# Shaping a minibinder against a multi-ubiquitin domain-containing protein

A threonine on a loop of the target lay where two helices of the binder came together, within reach of both. Around it were valines on strands, a lysine and an arginine, and a spread of acidic side chains. The target was a multi-ubiquitin domain-containing protein, possibly just one domain of it, and its partner was a 93-residue minibinder.

The target sequence: MTATQATTGTTKLATIVVNTKRHEWTEKKITYEQVVELAFPGQPYDPAGTLVEYSRGEGPDHSLRPGKDVPVKDGMVFDVEPANRS

The starting binder: SAEMRAMMREMRRRLGPDRGDPSGLSEEERQIARRLASRFLRRALRRRSVEEPLRIFDEVDRRLDGIFAASPGMTRAEVIERIRAAIRDALAR

Backbone model:
Amino acid sequence: MTATQATTGTTKLATIVVNTKRHEWTEKKITYEQVVELAFPGQPYDPAGTLVEYSRGEGPDHSLRPGKDVPVKDGMVFDVEPANRS
Amino acid sequence: SAEMRAMMREMRRRLGPDRGDPSGLSEEERQIARRLASRFLRRALRRRSVEEPLRIFDEVDRRLDGIFAASPGMTRAEVIERIRAAIRDALAR
Repeated sequence: MTATQATTGTTKLATIVVNTKRHEWTEKKITYEQVVELAFPGQPYDPAGTLVEYSRGEGPDHSLRPGKDVPVKDGMVFDVEPANRS
Repeated sequence: SAEMRAMMREMRRRLGPDRGDPSGLSEEERQIARRLASRFLRRALRRRSVEEPLRIFDEVDRRLDGIFAASPGMTRAEVIERIRAAIRDALAR
């Protein structure tokens, strides 16, 4: 009976942080585009220069690139830095 | 801490000299400050349990919202110092 509570009617809720703000995430993965949307809702951005970094607890820093996704774990922290064009 | 001082130096550099804007921090300036605080906290807290970082981020997020809402009429130096104090206090818990 592995993962029974995860499949029996509660969403797989994870709490993640994007630019200090808490978000509840119910999918197994999150894409670069979804993280940027959480950070800057409804704002246009330049994917060539908008950087997403994250970490999982004590693990190393990672970059998340446009068009990619990562598995979501509770307590992941993302930082989104918009492109600096000047 | 050295990391805290580095974050504050960068925040002063990115927000620039005191503009004296009576409307407070612009949206761009708020995003810069929030991002710098978030990066500092993520790195400062990576060696802690998952529950503790989430609580600290939540506290800092609430305090940042309050500082930004109160920023009309504040100097840039005053806003930045309030941000530093909020982060320090949250980490002291």

Nothing here was measured: the structures were predicted, and each effect came from comparing computed interfaces.

At the outset, the binder's helix 2 presented Arg42 to the target's acidic residues, while helix 3 laid Phe57 against the valines and that threonine, Thr20. Each new design was made from the best one so far, the parent, and compared with it.

1. The first design changed binder aspartate 61 to glutamine, on helix 3, and the modelled interaction got weaker. The aspartate had formed a hydrogen bond with target Thr20 and a salt bridge with target Lys21, whereas the neutral glutamine only rested against the lysine. Hydrogen bonds from binder Gln31 to target Gln43 and from binder Arg34 to Thr20 disappeared too. The carboxylate probably helped hold this polar network in place.

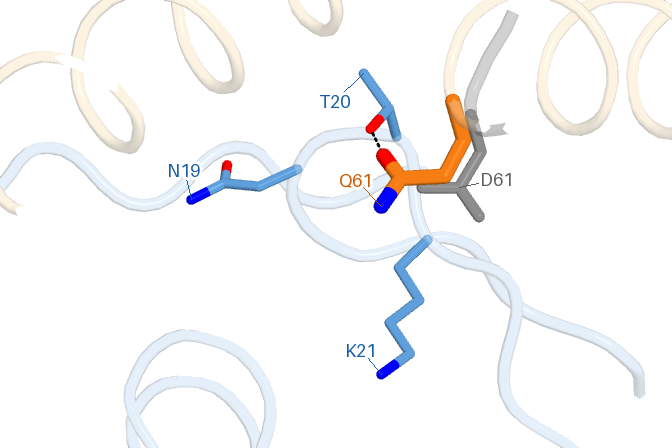
Binder aspartate 61 (gray) to glutamine (orange), with target Asn19, Thr20 and Lys21 in blue. Dashes in these pictures mark polar contacts in a single prediction; the text counts only contacts that most of the models share.

2. Next, the binder's glutamate 29 went to aspartate, arginine 35 to phenylalanine and alanine 37 to serine on helix 2, along with aspartate 61 to serine. Computed binding went down sharply, and the binder could no longer be placed reliably. In the parent, Glu29 and Ala37 had made no lasting contact, while Arg35 had lain against target Val80 and Glu81. Losing the binder's Asp61 again was a plausible contributor, but the mutations could not be judged separately.

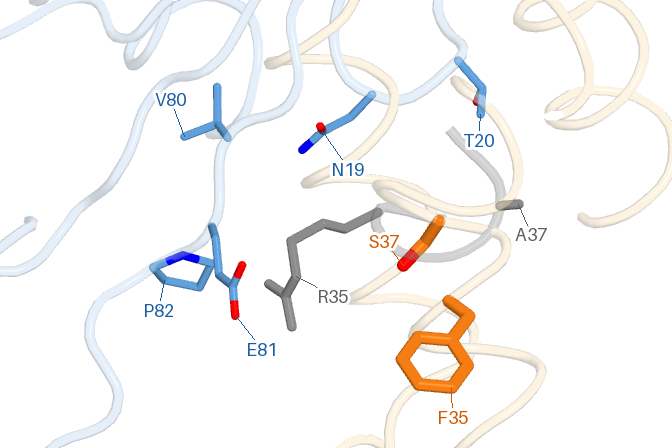
Binder arginine 35 to phenylalanine and alanine 37 to serine, laid onto the parent's pose beside target Asn19, Thr20, Val80, Glu81 and Pro82.

3. Changing the binder's glutamine 31 to alanine, arginine 47 to aspartate, valine 50 to isoleucine and phenylalanine 57 to alanine gave a much poorer predicted binder, with no dependable orientation. Arg47, in a loop, and Val50, on helix 3, had only grazed the target. Gln31 had engaged target Phe40 and Gln43, and Phe57 had covered target Val17, Thr20 and Val77. That made the alanines the likelier culprits, though this design could not establish it.

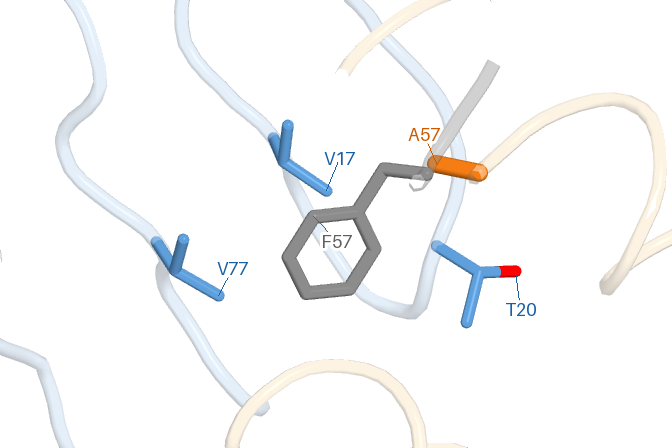
Binder phenylalanine 57 to alanine, with target Val17, Thr20 and Val77.

4. This design took binder arginine 34 to aspartate, arginine 42 to lysine, phenylalanine 57 to arginine and aspartate 58 to tyrosine. It was predicted to impair binding severely, and no convincing complex emerged. Arg34 had hydrogen-bonded to target Thr20, Arg42 had formed salt bridges with the target's Glu53, Asp61 and Asp79, and Asp58 had paired with target Arg22. A charge also replaced the ring facing the target's valines. With both helices disturbed, no single cause could be assigned.

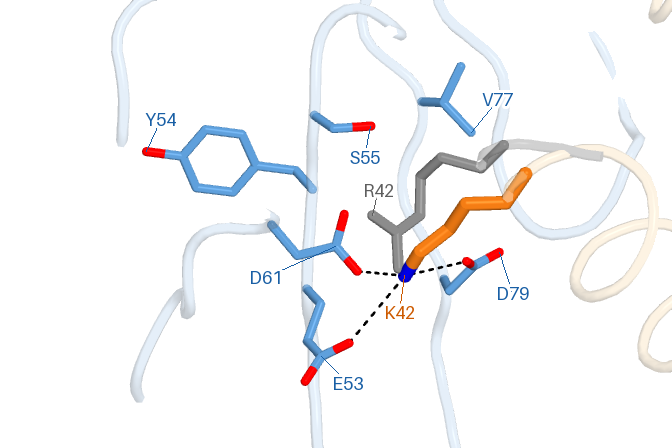
Binder arginine 42 to lysine, among target Glu53, Tyr54, Ser55, Asp61, Val77 and Asp79.

5. When binder phenylalanine 57 was changed to alanine alone, the modelled interaction got far weaker, and the binder's placement became uncertain. A methyl group could hardly cover target Val17, Thr20 and Val77 as the ring had, which suggested that Phe57 served as a hydrophobic anchor. This mutation was enough to produce the kind of loss seen in design 3, although it did not clear the others made there.

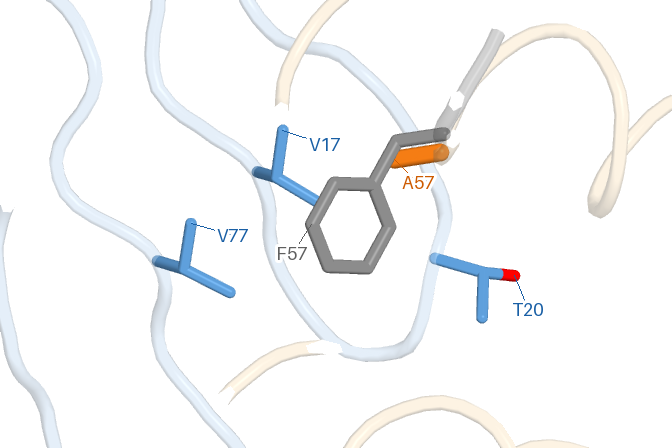
The single binder mutation phenylalanine 57 to alanine, facing target Val17, Thr20 and Val77.

6. On helix 2, binder serine 38 to valine left computed binding about the same, and the parent was kept. The serine had hydrogen-bonded to target Asp79 and to the backbone of target Thr20. Valine gave up those bonds but fitted against Asn19, Thr20 and Asp79 of the target. Meanwhile, binder Arg35 gained a salt bridge to Asp79, and binder Phe57 lost touch with Thr20. The gains and losses apparently cancelled.

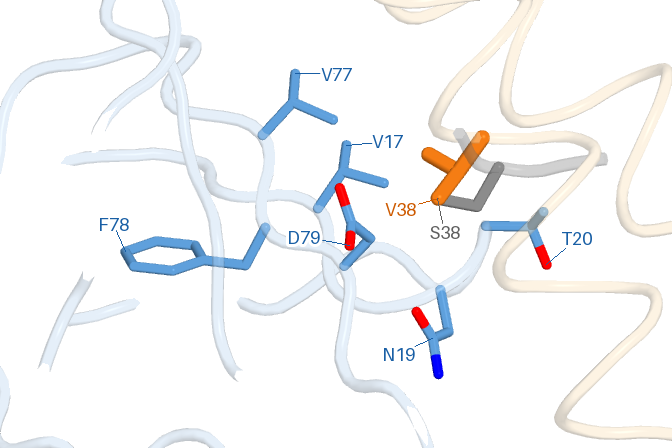
Binder serine 38 to valine, with target Val17, Asn19, Thr20, Val77, Phe78 and Asp79.

7. Binder leucine 64 to glutamine, on helix 3, made a far poorer predicted binder that found no well-defined position on the target. The leucine had only brushed target Thr20, so its contacts did not explain the size of the effect. It may have supported the packing of the binder's own helices, a role for which a polar amide is poorly suited.

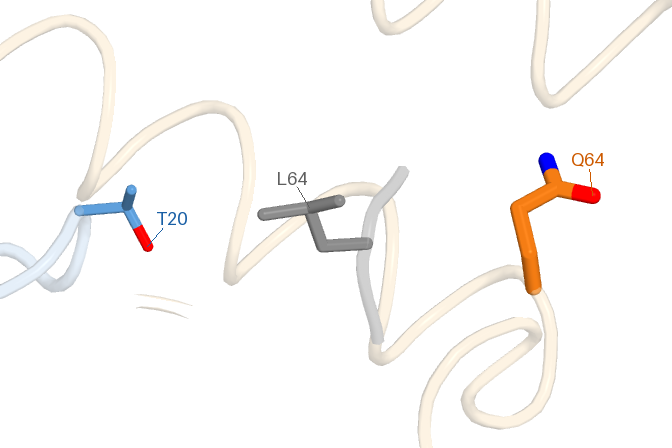
Binder leucine 64 to glutamine, laid onto the parent's pose near target Thr20.

8. Along the binder's helix 2, arginine 34 went to glutamine, and serine 38, arginine 39 and arginine 42 each went to histidine. Computed binding fell steeply, leaving no trustworthy arrangement to inspect. The parent had used Arg34 and Ser38 against the target's Asn19 and Thr20, and Arg39 and Arg42 against its acidic patch. Histidine, shorter than arginine and mostly neutral, probably could not replace the salt bridges, and it may have crowded position 38. Neither explanation was tested alone.

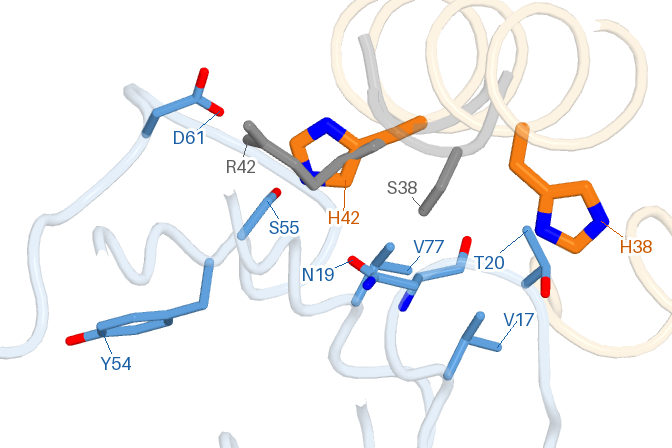
Binder arginine 42 to histidine and serine 38 to histidine, with target Val17, Asn19, Thr20, Tyr54, Ser55, Asp61 and Val77.

9. Binder leucine 64 to arginine was predicted to impair binding greatly, and the geometry of the complex was again unresolved. A neutral polar side chain and a charged one had now fared alike at a position that scarcely met the target. This fitted the idea that leucine's hydrophobic character mattered, perhaps for holding helix 3 in place.

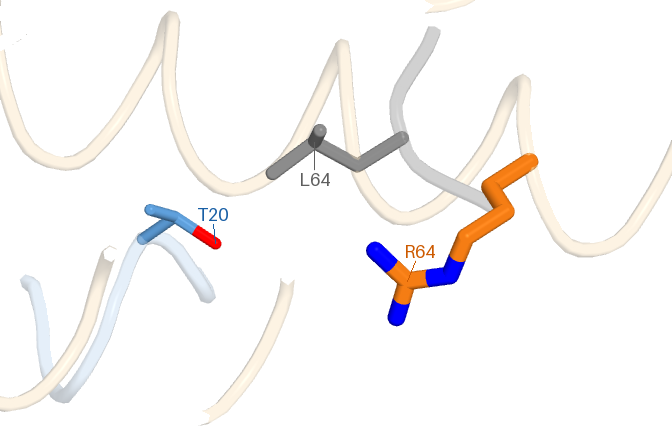
Binder leucine 64 to arginine, superimposed on the parent's pose beside target Thr20.

10. With binder aspartate 61 changed to lysine, the modelled interaction got much weaker, and no reliable binding mode remained. In the parent's arrangement, the new positive charge would have faced target Lys21, the aspartate's former partner. Removing the negative charge in design 1 had hurt, and reversing it hurt more, as one would expect if charge pairing mattered here.

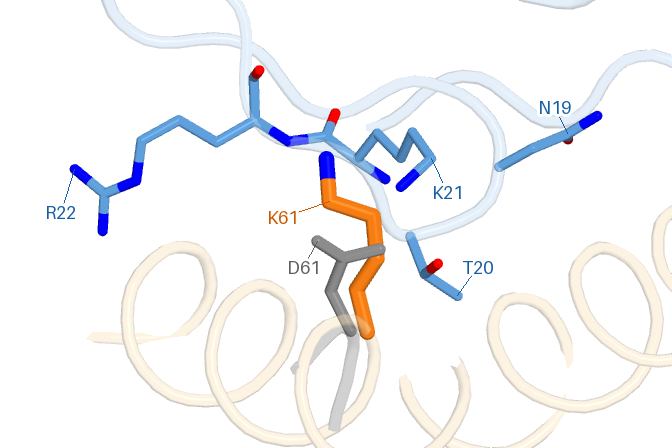
Binder aspartate 61 to lysine, laid onto the parent's pose with target Asn19, Thr20, Lys21 and Arg22.

11. Shortening binder glutamine 31 to asparagine, on helix 2, gave a better predicted binder, which became the new parent. The side chain stayed against target Phe40 but lost its hydrogen bond to target Gln43, while binder Arg39 gained contact with target Asp79. These contacts did not clearly explain the improvement. Possibly the shorter amide let the helix settle more comfortably.

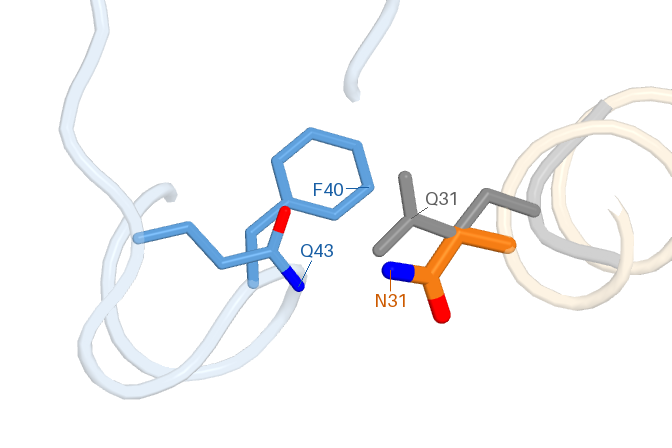
Binder glutamine 31 to asparagine, with target Phe40 and Gln43.

12. One helical turn along, binder arginine 35 was changed to phenylalanine. Computed binding went up markedly, and the mutation was carried forward. In this parent, the arginine had leaned on target Asn19, Val80, Glu81 and Pro82 without forming a salt bridge. The ring lay along the target's whole stretch from Asp79 to Pro82, where a flat, rigid group probably fitted better than a flexible, charged one. The same mutation had been present in design 2, whose other changes had evidently hidden its potential.

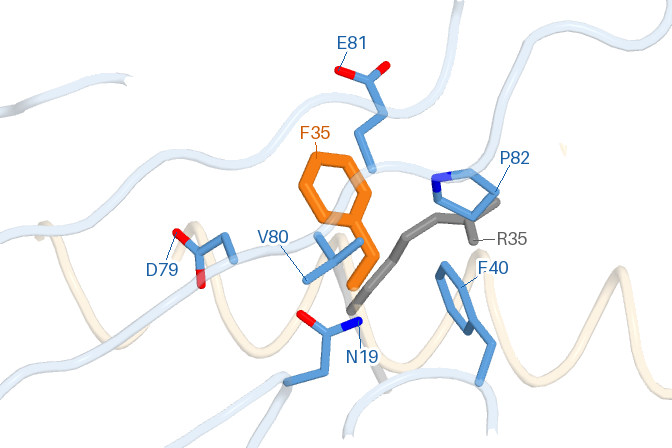
Binder arginine 35 to phenylalanine, with target Asn19, Phe40, Asp79, Val80, Glu81 and Pro82.

13. Binder glutamate 27 to arginine, early in helix 2, made little difference to the modelled interaction and was not retained. Arginine still touched target Gln43 but lost the glutamate's hydrogen bond to it. Elsewhere, binder Arg42 gained contact with target Tyr54, and binder Arg43 formed a salt bridge with the target's Asp61. Opposite a neutral partner, the sign of the charge seemed to matter little.

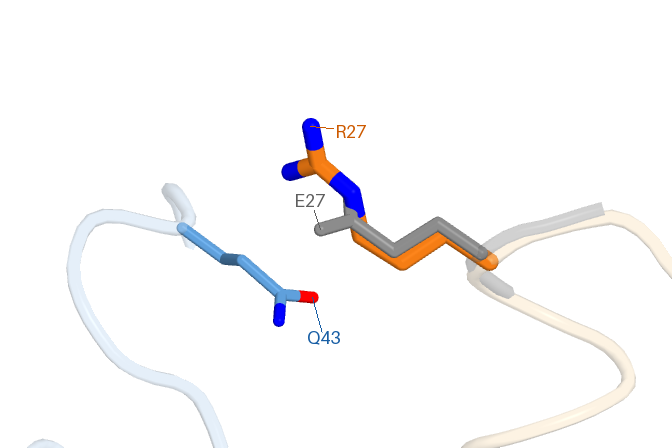
Binder glutamate 27 to arginine, beside target Gln43.

14. This design combined binder glutamate 28 to histidine, on helix 2, with valine 50 to threonine, proline 53 to glutamine and leucine 54 to phenylalanine, on helix 3. The set was predicted to improve binding, and the design became the parent. His28 stayed against target Arg85 without the former salt bridge. Thr50, like the valine, skimmed target Asp74 and Gly75, and Gln53 came lightly against target Gly57 and Val77. Phe54 reached beyond target Thr15 to Val17, Arg22 and Gly75, while binder Arg47 gained a salt bridge to target Glu58. Broader packing or a more regular helix without proline could have helped, but neither was isolated here.

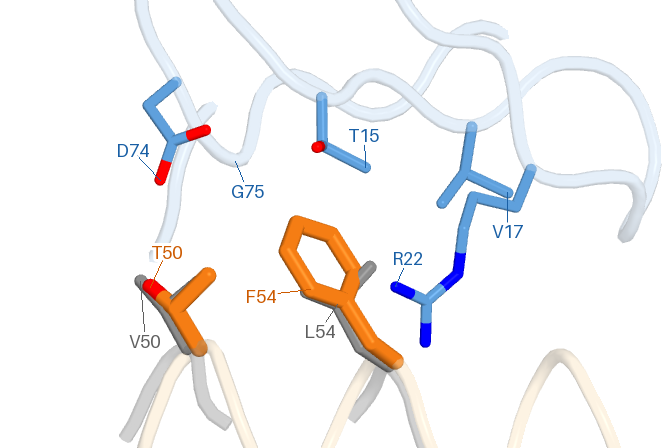
Binder leucine 54 to phenylalanine and valine 50 to threonine, with target Thr15, Val17, Arg22, Asp74 and Gly75.

15. Returning binder phenylalanine 54 to leucine gave a comparable predicted binder, so the parent stood. Leucine kept contact with target Thr15 and Arg22 but not with Val17 or Gly75. The ring's extra reach therefore seemed dispensable, and the preceding gain probably owed something to the other three mutations.

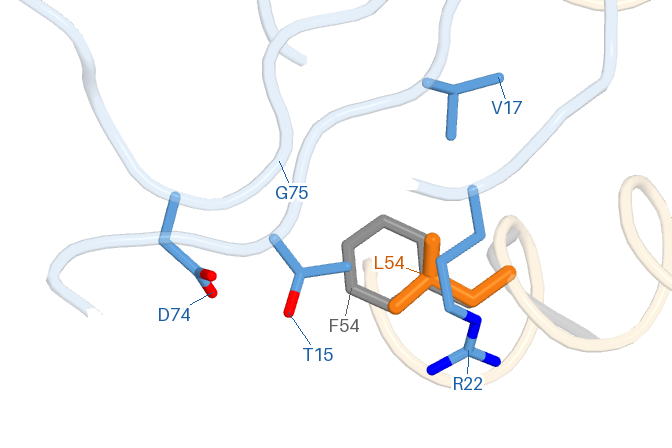
Binder phenylalanine 54 to leucine, with target Thr15, Val17, Arg22, Asp74 and Gly75.

16. After binder phenylalanine 54 was changed to isoleucine, computed binding held roughly steady, and phenylalanine was retained. Isoleucine met target Thr15 and Arg22 just as leucine had. The position appeared to accept sizeable hydrophobic side chains of quite different shapes.

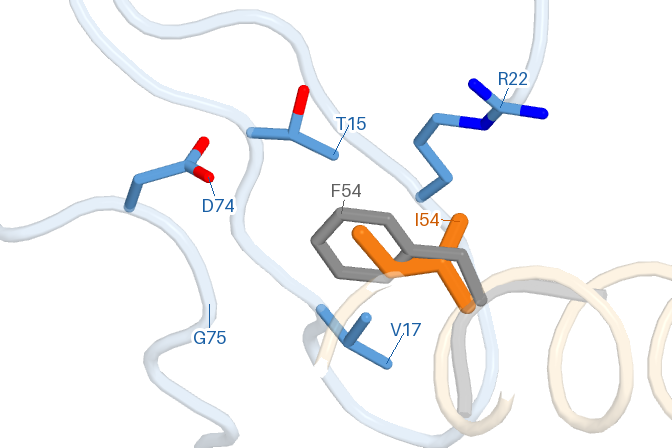
Binder phenylalanine 54 to isoleucine, with target Thr15, Val17, Arg22, Asp74 and Gly75.

The best overall was design 14, a far better predicted binder than the start, with a confidently modelled interface. It carried Asn31 and Phe35 from earlier parents, together with His28, Thr50, Gln53 and Phe54.

Its sequence: SAEMRAMMREMRRRLGPDRGDPSGLSEHERNIARFLASRFLRRALRRRSTEEQFRIFDEVDRRLDGIFAASPGMTRAEVIERIRAAIRDALAR

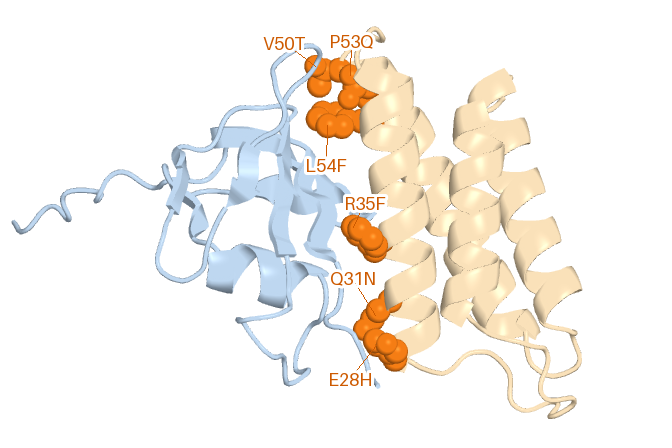
The whole final complex, with the target pale blue, the binder pale orange and side chains that differ from the start as orange spheres.

So what did this target want from a binder? The predictions favored aromatic rings at binder position 57, over target Val17, Thr20 and Val77, and at position 35, along target Asp79 to Pro82. They also favored an acidic side chain at binder position 61, facing target Thr20 and Lys21, and asparagine over glutamine at position 31, beside target Phe40. The best model kept binder Arg42 among the target's Glu53, Asp61 and Asp79, and binder Asp58 against target Arg22, although neither was mutated alone.

There was more freedom at binder position 54, which took phenylalanine, leucine or isoleucine, at 38, which took serine or valine, and at 27, which took either charge. The predictions argued against trimming the binder's Phe57 to alanine, neutralizing or reversing the charge of its Asp61, or putting a polar or charged residue in place of its Leu64, however little that leucine touched the target.